# Mutating a nanobody against a dodecin domain

The starting design was a nanobody (VHH) of 126 residues, and its target was a dodecin domain-containing protein.

Target sequence: MSVARITTLSSNSKTSFDAAIKEGIERANKTLRGVTGAWVKEQKVEIADGAVVAWHVVLEVTFVLED

Starting nanobody: QVQLVESGGGLVQAGGSLRLSCAASGLTPFLKAMAWFRRAPGKEREFVAAITLILGSTYYADSVKGRFTISRDHAKNTVSLQMNSLRPEDTAVYYCAASEIFIEANPGEDDAYDYWGQGTRVTVSA

All structures and effects on binding described here were predicted by computer, and none was measured in a laboratory. Residues are numbered sequentially along each chain, without an antibody numbering scheme.

The nanobody's third binding loop, CDR3, lay along a target strand. Binder Phe102 and Glu104 paired backbone to backbone with target Ser10 and Thr8, while binder Ile101 and Ile103 rested against target Leu9 and a neighboring helix. On that helix, target Arg27 formed a salt bridge with binder Asp114 and hydrogen bonds with binder Ser99 and Ala112. From CDR1, binder Phe30 and Lys32 covered the area around target Asn12.

Each variant was made from, and compared with, the best design so far, called the working design.

## Variant 1: E104Y

Binder Glu104 lay against target Thr8 and paired with its backbone. Replacing it with tyrosine made predicted binding much weaker. The variant could not be placed reliably on the target, so its contacts were unknown. A bulky, neutral ring may have suited this spot beside a small polar residue less well than a flexible carboxylate.

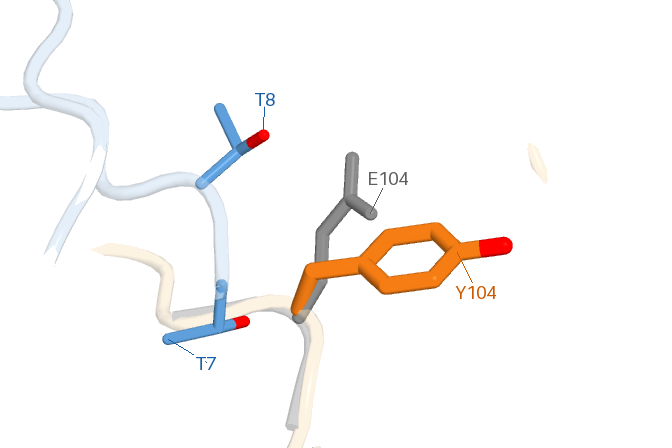
E104Y beside target Thr7 and Thr8, with the old side chain in gray, the new one in orange and target residues in blue. Dashes in these pictures mark polar contacts in a single prediction; some don't hold up in repeat predictions, and the text doesn't count them.

## Variant 2: I103L, E109A and A112S

In CDR3, Ile103 touched target Leu9, Arg27 and Ala28, binder Glu109 had no lasting contact, and the backbone of binder Ala112 bonded to target Arg27. Mutating them to leucine, alanine and serine, respectively, was expected to hurt. No dependable arrangement of the complex emerged. Leucine's different branching might have fitted poorly against the helix, but the mutations could not be judged separately.

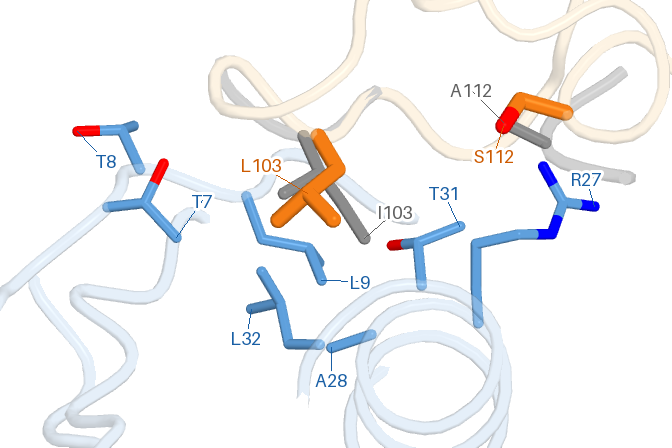
I103L and A112S near target Leu9, Arg27 and Ala28.

## Variant 3: I101E

Glutamate replaced binder Ile101, which nestled against target Leu9, Gly24 and Arg27. Predicted binding was far weaker, and the nanobody's position became uncertain. Although the nearby arginine offered an opposite charge, the cost of stripping water from a carboxylate in this largely nonpolar patch probably outweighed any attraction.

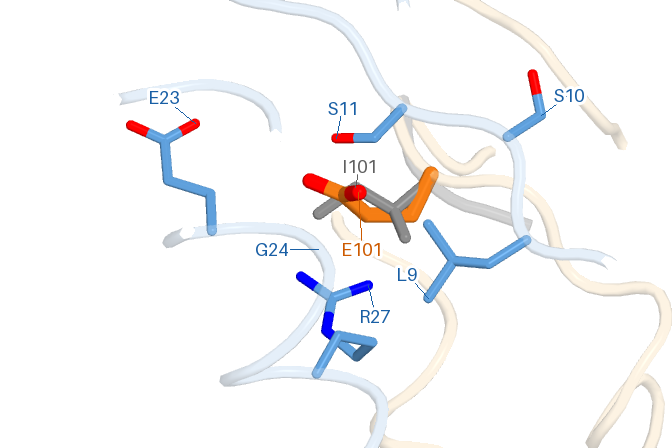
I101E overlaid on the earlier design's pose, with target Leu9, Gly24 and Arg27.

## Variant 4: F102L

Binder Phe102, whose main chain paired with target Ser10, became leucine. This mutation was expected to hurt greatly, and it yielded no trustworthy complex. The earlier contact did not explain the loss, since leucine can make the same backbone bond. The aromatic ring may have helped hold CDR3 in shape.

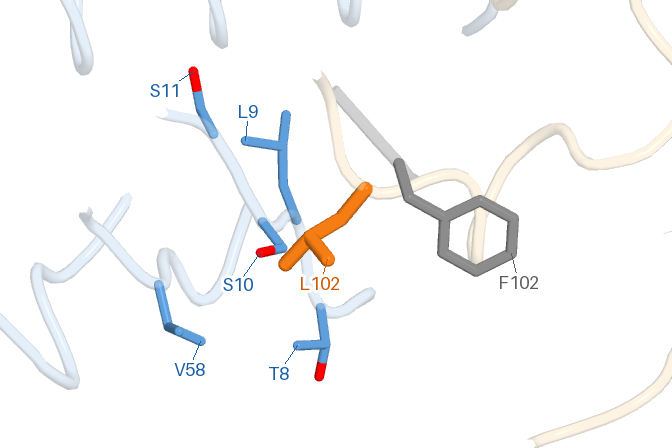
F102L superimposed on the earlier design's pose, near target Thr8, Ser10 and Val58.

## Variant 5: F30W and I101Y

Two binder side chains were enlarged together: Phe30, which contacted target Asn12, Lys14 and Ala54, and Ile101, which sat between the target's strand and helix. The result was much weaker predicted binding, with no well-defined placement. Either larger ring could have crowded its site.

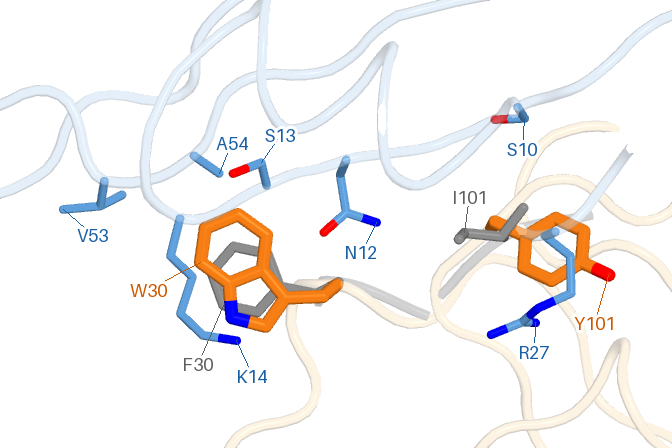
F30W and I101Y laid onto the earlier design's pose, with target Asn12, Lys14, Arg27 and Ala54.

## Variant 6: K32E and E100N

Binder Lys32 ran along target Ser10, Ser11 and Asn12 and hydrogen-bonded to target His56, while the backbone of binder Glu100 bonded to target Asn12. Reversing the first charge with K32E and removing the second with E100N made predicted binding stronger, and this variant became the working design.

Binder Glu32 now touched and hydrogen-bonded to target Ser10. Binder Asn100 engaged the backbone of target Asn12 through both its main chain and its side chain. The pair plausibly matched the strand's polar groups better, though neither mutation was tested alone.

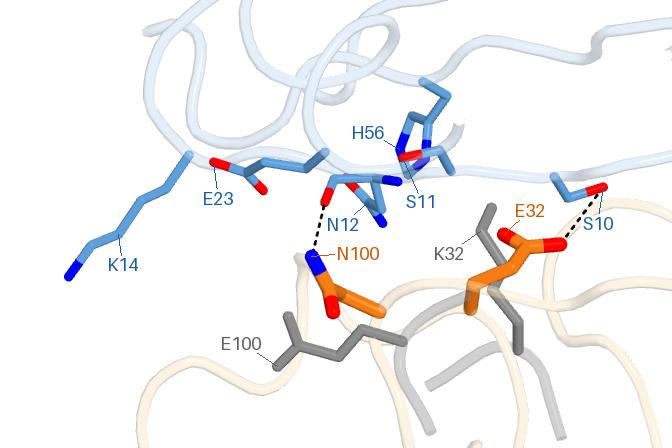
K32E and E100N with target Ser10, Asn12, Glu23 and His56.

## Variant 7: L55M, I101L and F102M

Binder Leu55 in CDR2 had no stable partner, binder Ile101 now touched target Leu9, Ser11, Glu23, Gly24 and Arg27, and binder Phe102 paired with target Ser10. Together, L55M, I101L and F102M were expected to hurt badly.

Binder Met55 reached target Thr8, Ser10 and Val58, and binder Met102 kept the strand pairing, but binder Leu101 retained only target Ser11 and Arg27. Elsewhere, binder Asn100 gained a bond to target Glu23, and binder Asn106 lost its bond to target Thr31. Poorer filling of the space beside target Leu9 was one possible cause, and removal of the aromatic ring was another.

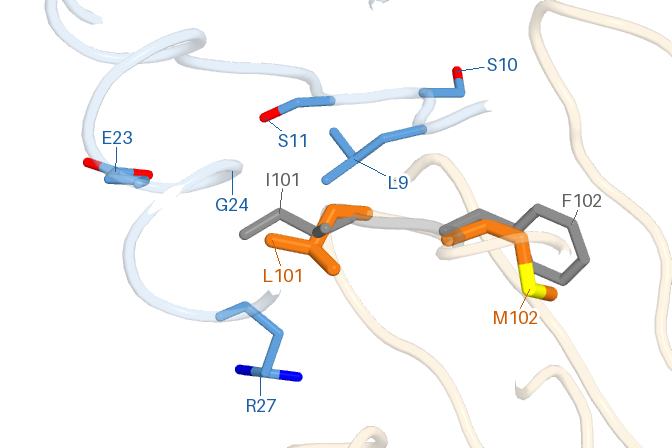
I101L and F102M among target Leu9, Ser10, Ser11, Gly24 and Arg27.

## Variant 8: I103Y

Tyrosine took the place of binder Ile103, against target Leu9, Arg27 and Ala28. Predicted binding weakened sharply, and no reliable binding geometry was found. The space between strand and helix was probably too tight for a long ring with a polar tip.

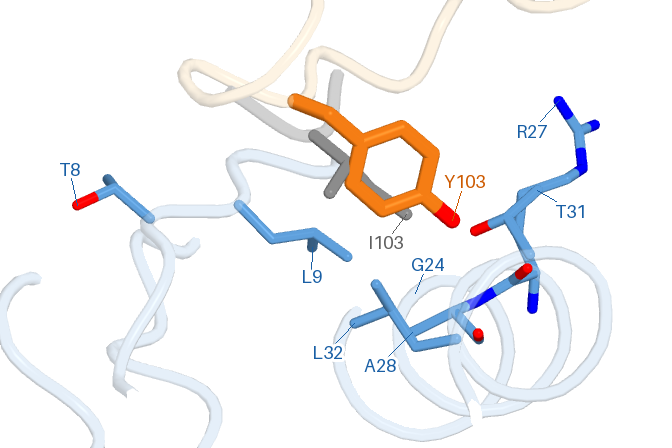
I103Y with target Leu9, Arg27, Ala28, Thr31 and Leu32.

## Variant 9: E104N and D114G

These mutations removed two binder carboxylates: Glu104, which now also bonded to target Thr8 through its side chain, and Asp114, the salt-bridge partner of target Arg27. The combination was expected to hurt severely. The modelled complex was too uncertain to interpret, and the loss of either interaction could have contributed.

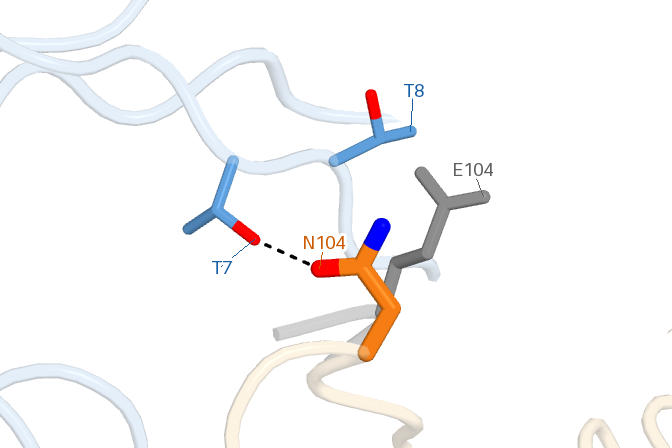
E104N next to target Thr7 and Thr8.

## Variant 10: L55E

Binder Leu55, which made no consistent contact with the target, was changed to glutamate. The mutation was expected to help and joined K32E and E100N in the working design.

The new side chain lay close to target Glu42. Like charges ordinarily repel, so this contact did not explain the gain. Target Lys44 was in the vicinity and might have offset the charge, but no salt bridge was seen.

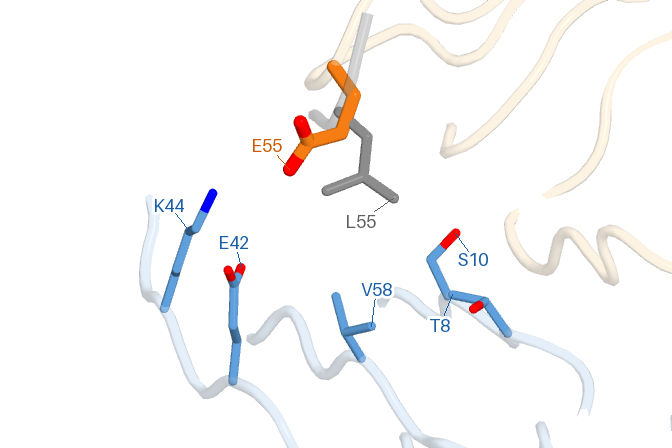
L55E near target Glu42, Lys44 and Val58.

## Variant 11: P29I

In CDR1, Pro29 made a backbone hydrogen bond to target Asn12. With isoleucine there, predicted binding was about the same, and the working design was retained. Binder Ile29 gave up that bond and leaned against target Glu46, apparently an even exchange.

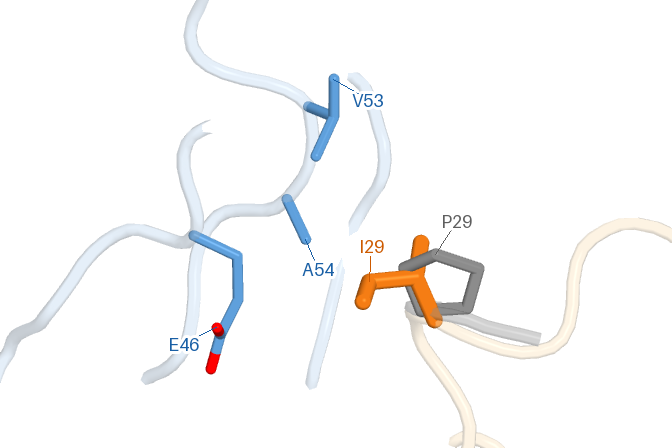
P29I with target Glu46, Val53 and Ala54.

## Variant 12: E32M and N100S

In the working design, binder Glu32 hydrogen-bonded to target Ser10 and His56, and binder Asn100 to target Asn12 and Glu23. Substituting methionine and serine, respectively, gave weaker predicted binding.

Binder Met32 spread over target Ser10, Ser11, Asn12 and His56 without hydrogen bonds, and binder Ser100 kept only the backbone pairing with target Asn12. On this polar surface, broader packing seemingly did not make up for the lost bonds.

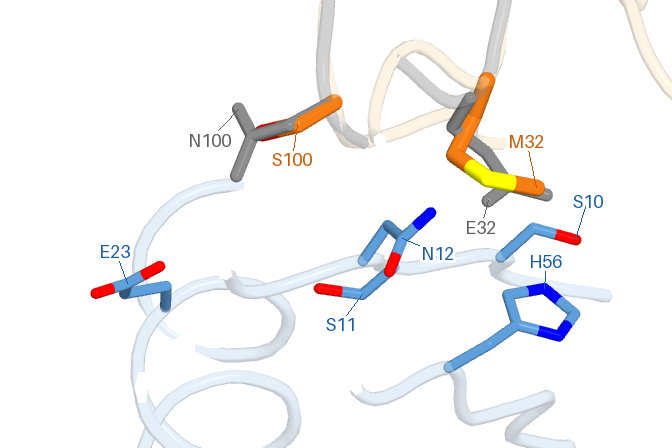
E32M and N100S beside target Ser10, Asn12, Glu23 and His56.

## Variant 13: N100E, I103L and A112F

Binder Asn100, bonded to target Asn12 and Glu23, reverted to glutamate. Binder Ile103, against target Leu9, Arg27 and Ala28, became leucine, and binder Ala112, bonded to target Arg27, became phenylalanine. Predicted binding was far weaker.

Binder Glu100 kept only a backbone bond to target Asn12. Binder Leu103 still touched target Leu9 but traded its other partners for target Thr7, Thr31 and Leu32. Binder Phe112 kept its bond and pressed against target Arg27, which lost its bond to binder Ser99, and binder Phe30 also shifted. Disturbance around the arginine was a plausible cause, although no single mutation could be blamed.

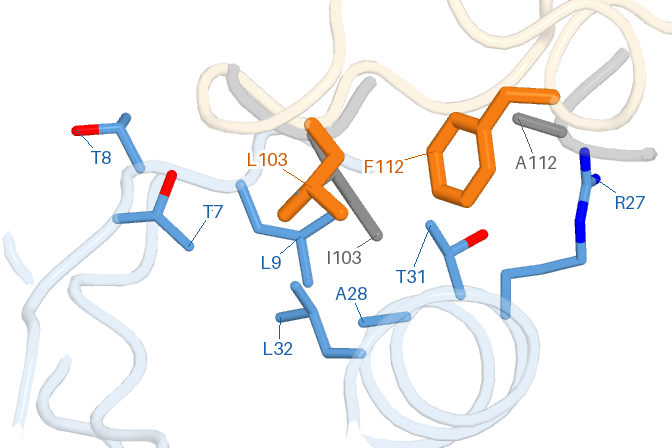
I103L and A112F with target Thr7, Leu9, Arg27, Thr31 and Leu32.

## Variant 14: P29I and N106L

P29I, at the binder proline bonded to target Asn12, was combined with N106L, at the binder asparagine bonded to the backbone of target Thr31. Predicted binding was essentially unchanged, and the pair was not adopted. Binder Ile29 touched target Val53, and binder Leu106 settled against target Thr31 and Leu32. Nonpolar contact appeared roughly to balance the hydrogen bonds it replaced.

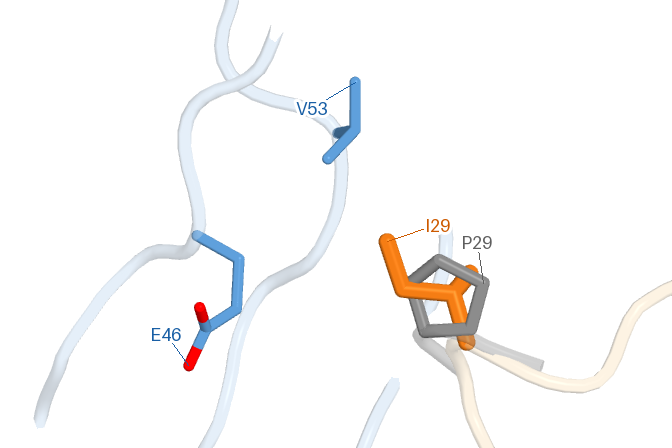
P29I near target Glu46 and Val53.

## Variant 15: E104L

Binder Glu104 held target Thr8 through backbone pairing, packing and a side-chain hydrogen bond. Leucine at this position was expected to hurt. It preserved the pairing and packing but could not supply the side-chain bond. Together with the tyrosine and asparagine variants, this suggested that glutamate's reach and charge both mattered here.

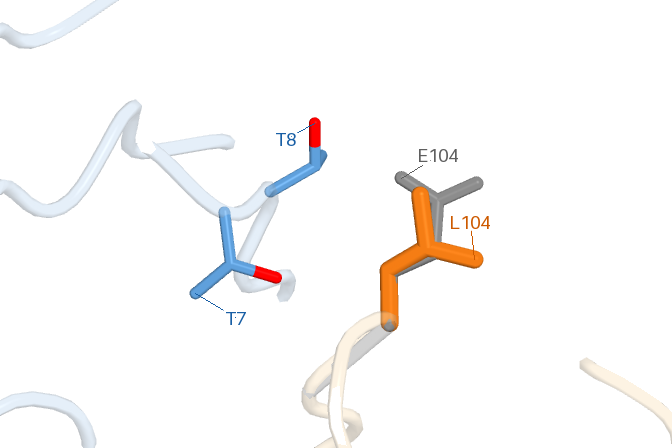
E104L alongside target Thr7 and Thr8.

## Variant 16: S99A and N106L

Binder Ser99 hydrogen-bonded to target Arg27, and binder Asn106 to the backbone of target Thr31. When they became alanine and leucine, predicted binding weakened.

Binder Ala99 had no persistent contact, binder Leu106 again met target Thr31 and Leu32, and binder Phe30 left target Lys14 while gaining a backbone bond to target Asn12. Because N106L had been tolerated in variant 14, the missing serine hydroxyl was the likelier cause, though S99A was not tested alone.

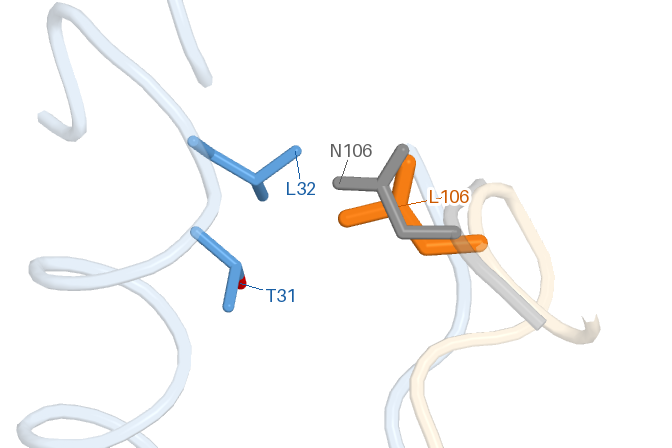
N106L with target Thr31 and Leu32.

## Variant 17: N100T and A112G

Threonine replaced binder Asn100, the partner of target Asn12 and Glu23, and glycine replaced binder Ala112, a partner of target Arg27. The pair was expected neither to help nor to hurt appreciably, so the working design stood. Both positions kept their main-chain bonds. The asparagine's side-chain bonds disappeared, which suggested that they were dispensable in this setting.

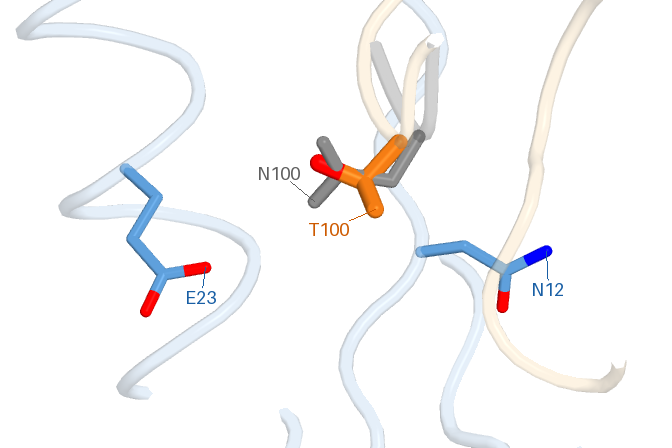
N100T near target Asn12 and Glu23.

## Variant 18: P29I, N106L and P107V

Binder Pro29 and Asn106, bonded to target Asn12 and Thr31, again became isoleucine and leucine. In addition, binder Pro107, which had no regular target contact, became valine. Predicted binding was stronger, and all three mutations entered the working design.

Binder Ile29 only grazed target Lys14, binder Leu106 lay against target Thr31 and Leu32, and binder Val107 found no lasting partner. Target Asn12 gained a bond from binder Phe30 and lost those from binder Asn100. Only P107V distinguished this variant from variant 14, so it made the difference in this background. The valine had no contacts to explain why, but removing proline's ring may have let CDR3 settle more favorably.

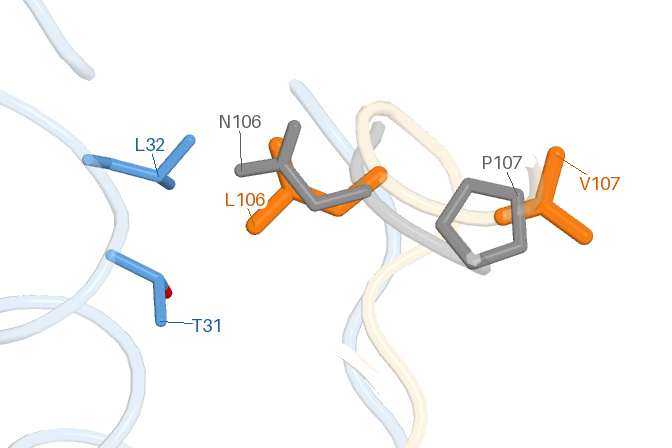
N106L and P107V beside target Thr31 and Leu32.

## The final design

Variant 18 was the best design overall, carrying P29I, K32E, L55E, E100N, N106L and P107V. Its predicted binding was far stronger than that of the starting nanobody, although confidence in the modelled interface was only moderate.

Final sequence: QVQLVESGGGLVQAGGSLRLSCAASGLTIFLEAMAWFRRAPGKEREFVAAITLIEGSTYYADSVKGRFTISRDHAKNTVSLQMNSLRPEDTAVYYCAASNIFIEALVGEDDAYDYWGQGTRVTVSA

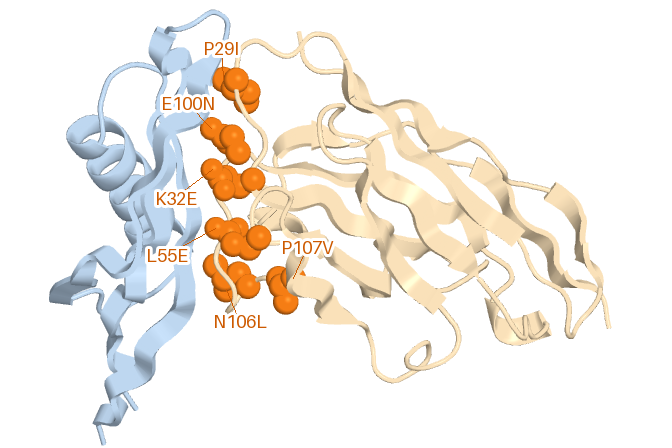
The whole final complex, with the target in pale blue, the binder in pale orange and side chains that differ from the start as orange spheres.

## What this target wants from a binder

The predictions favored a CDR3 that paired with target Thr8 and Ser10 while placing branched, nonpolar side chains between target Leu9 and the helix. Binder Ile101, Phe102, Ile103 and Glu104 formed this core, and every variant that altered it had weaker predicted binding. The preferred designs also kept a hydroxyl at binder position 99 and a carboxylate at 114 near target Arg27, although only the salt bridge persisted in the final model.

Around the core, the predictions favored glutamate at binder position 32, facing the polar patch around target Ser10 and His56, together with a neutral polar residue at binder position 100. They also favored glutamate at binder position 55, for unclear reasons, and leucine at 106 against the end of the target helix when accompanied by valine at 107 and isoleucine at 29. Binder Phe30 remained as a nonpolar contact for target Val53 and Ala54.

The predictions argued against a negative charge at binder position 101, bulky rings in place of either core isoleucine, and loss of the ring at 102 or the carboxylate at 104. Even the conservative exchange of isoleucine for leucine, tried only alongside other mutations, always came with weaker predicted binding.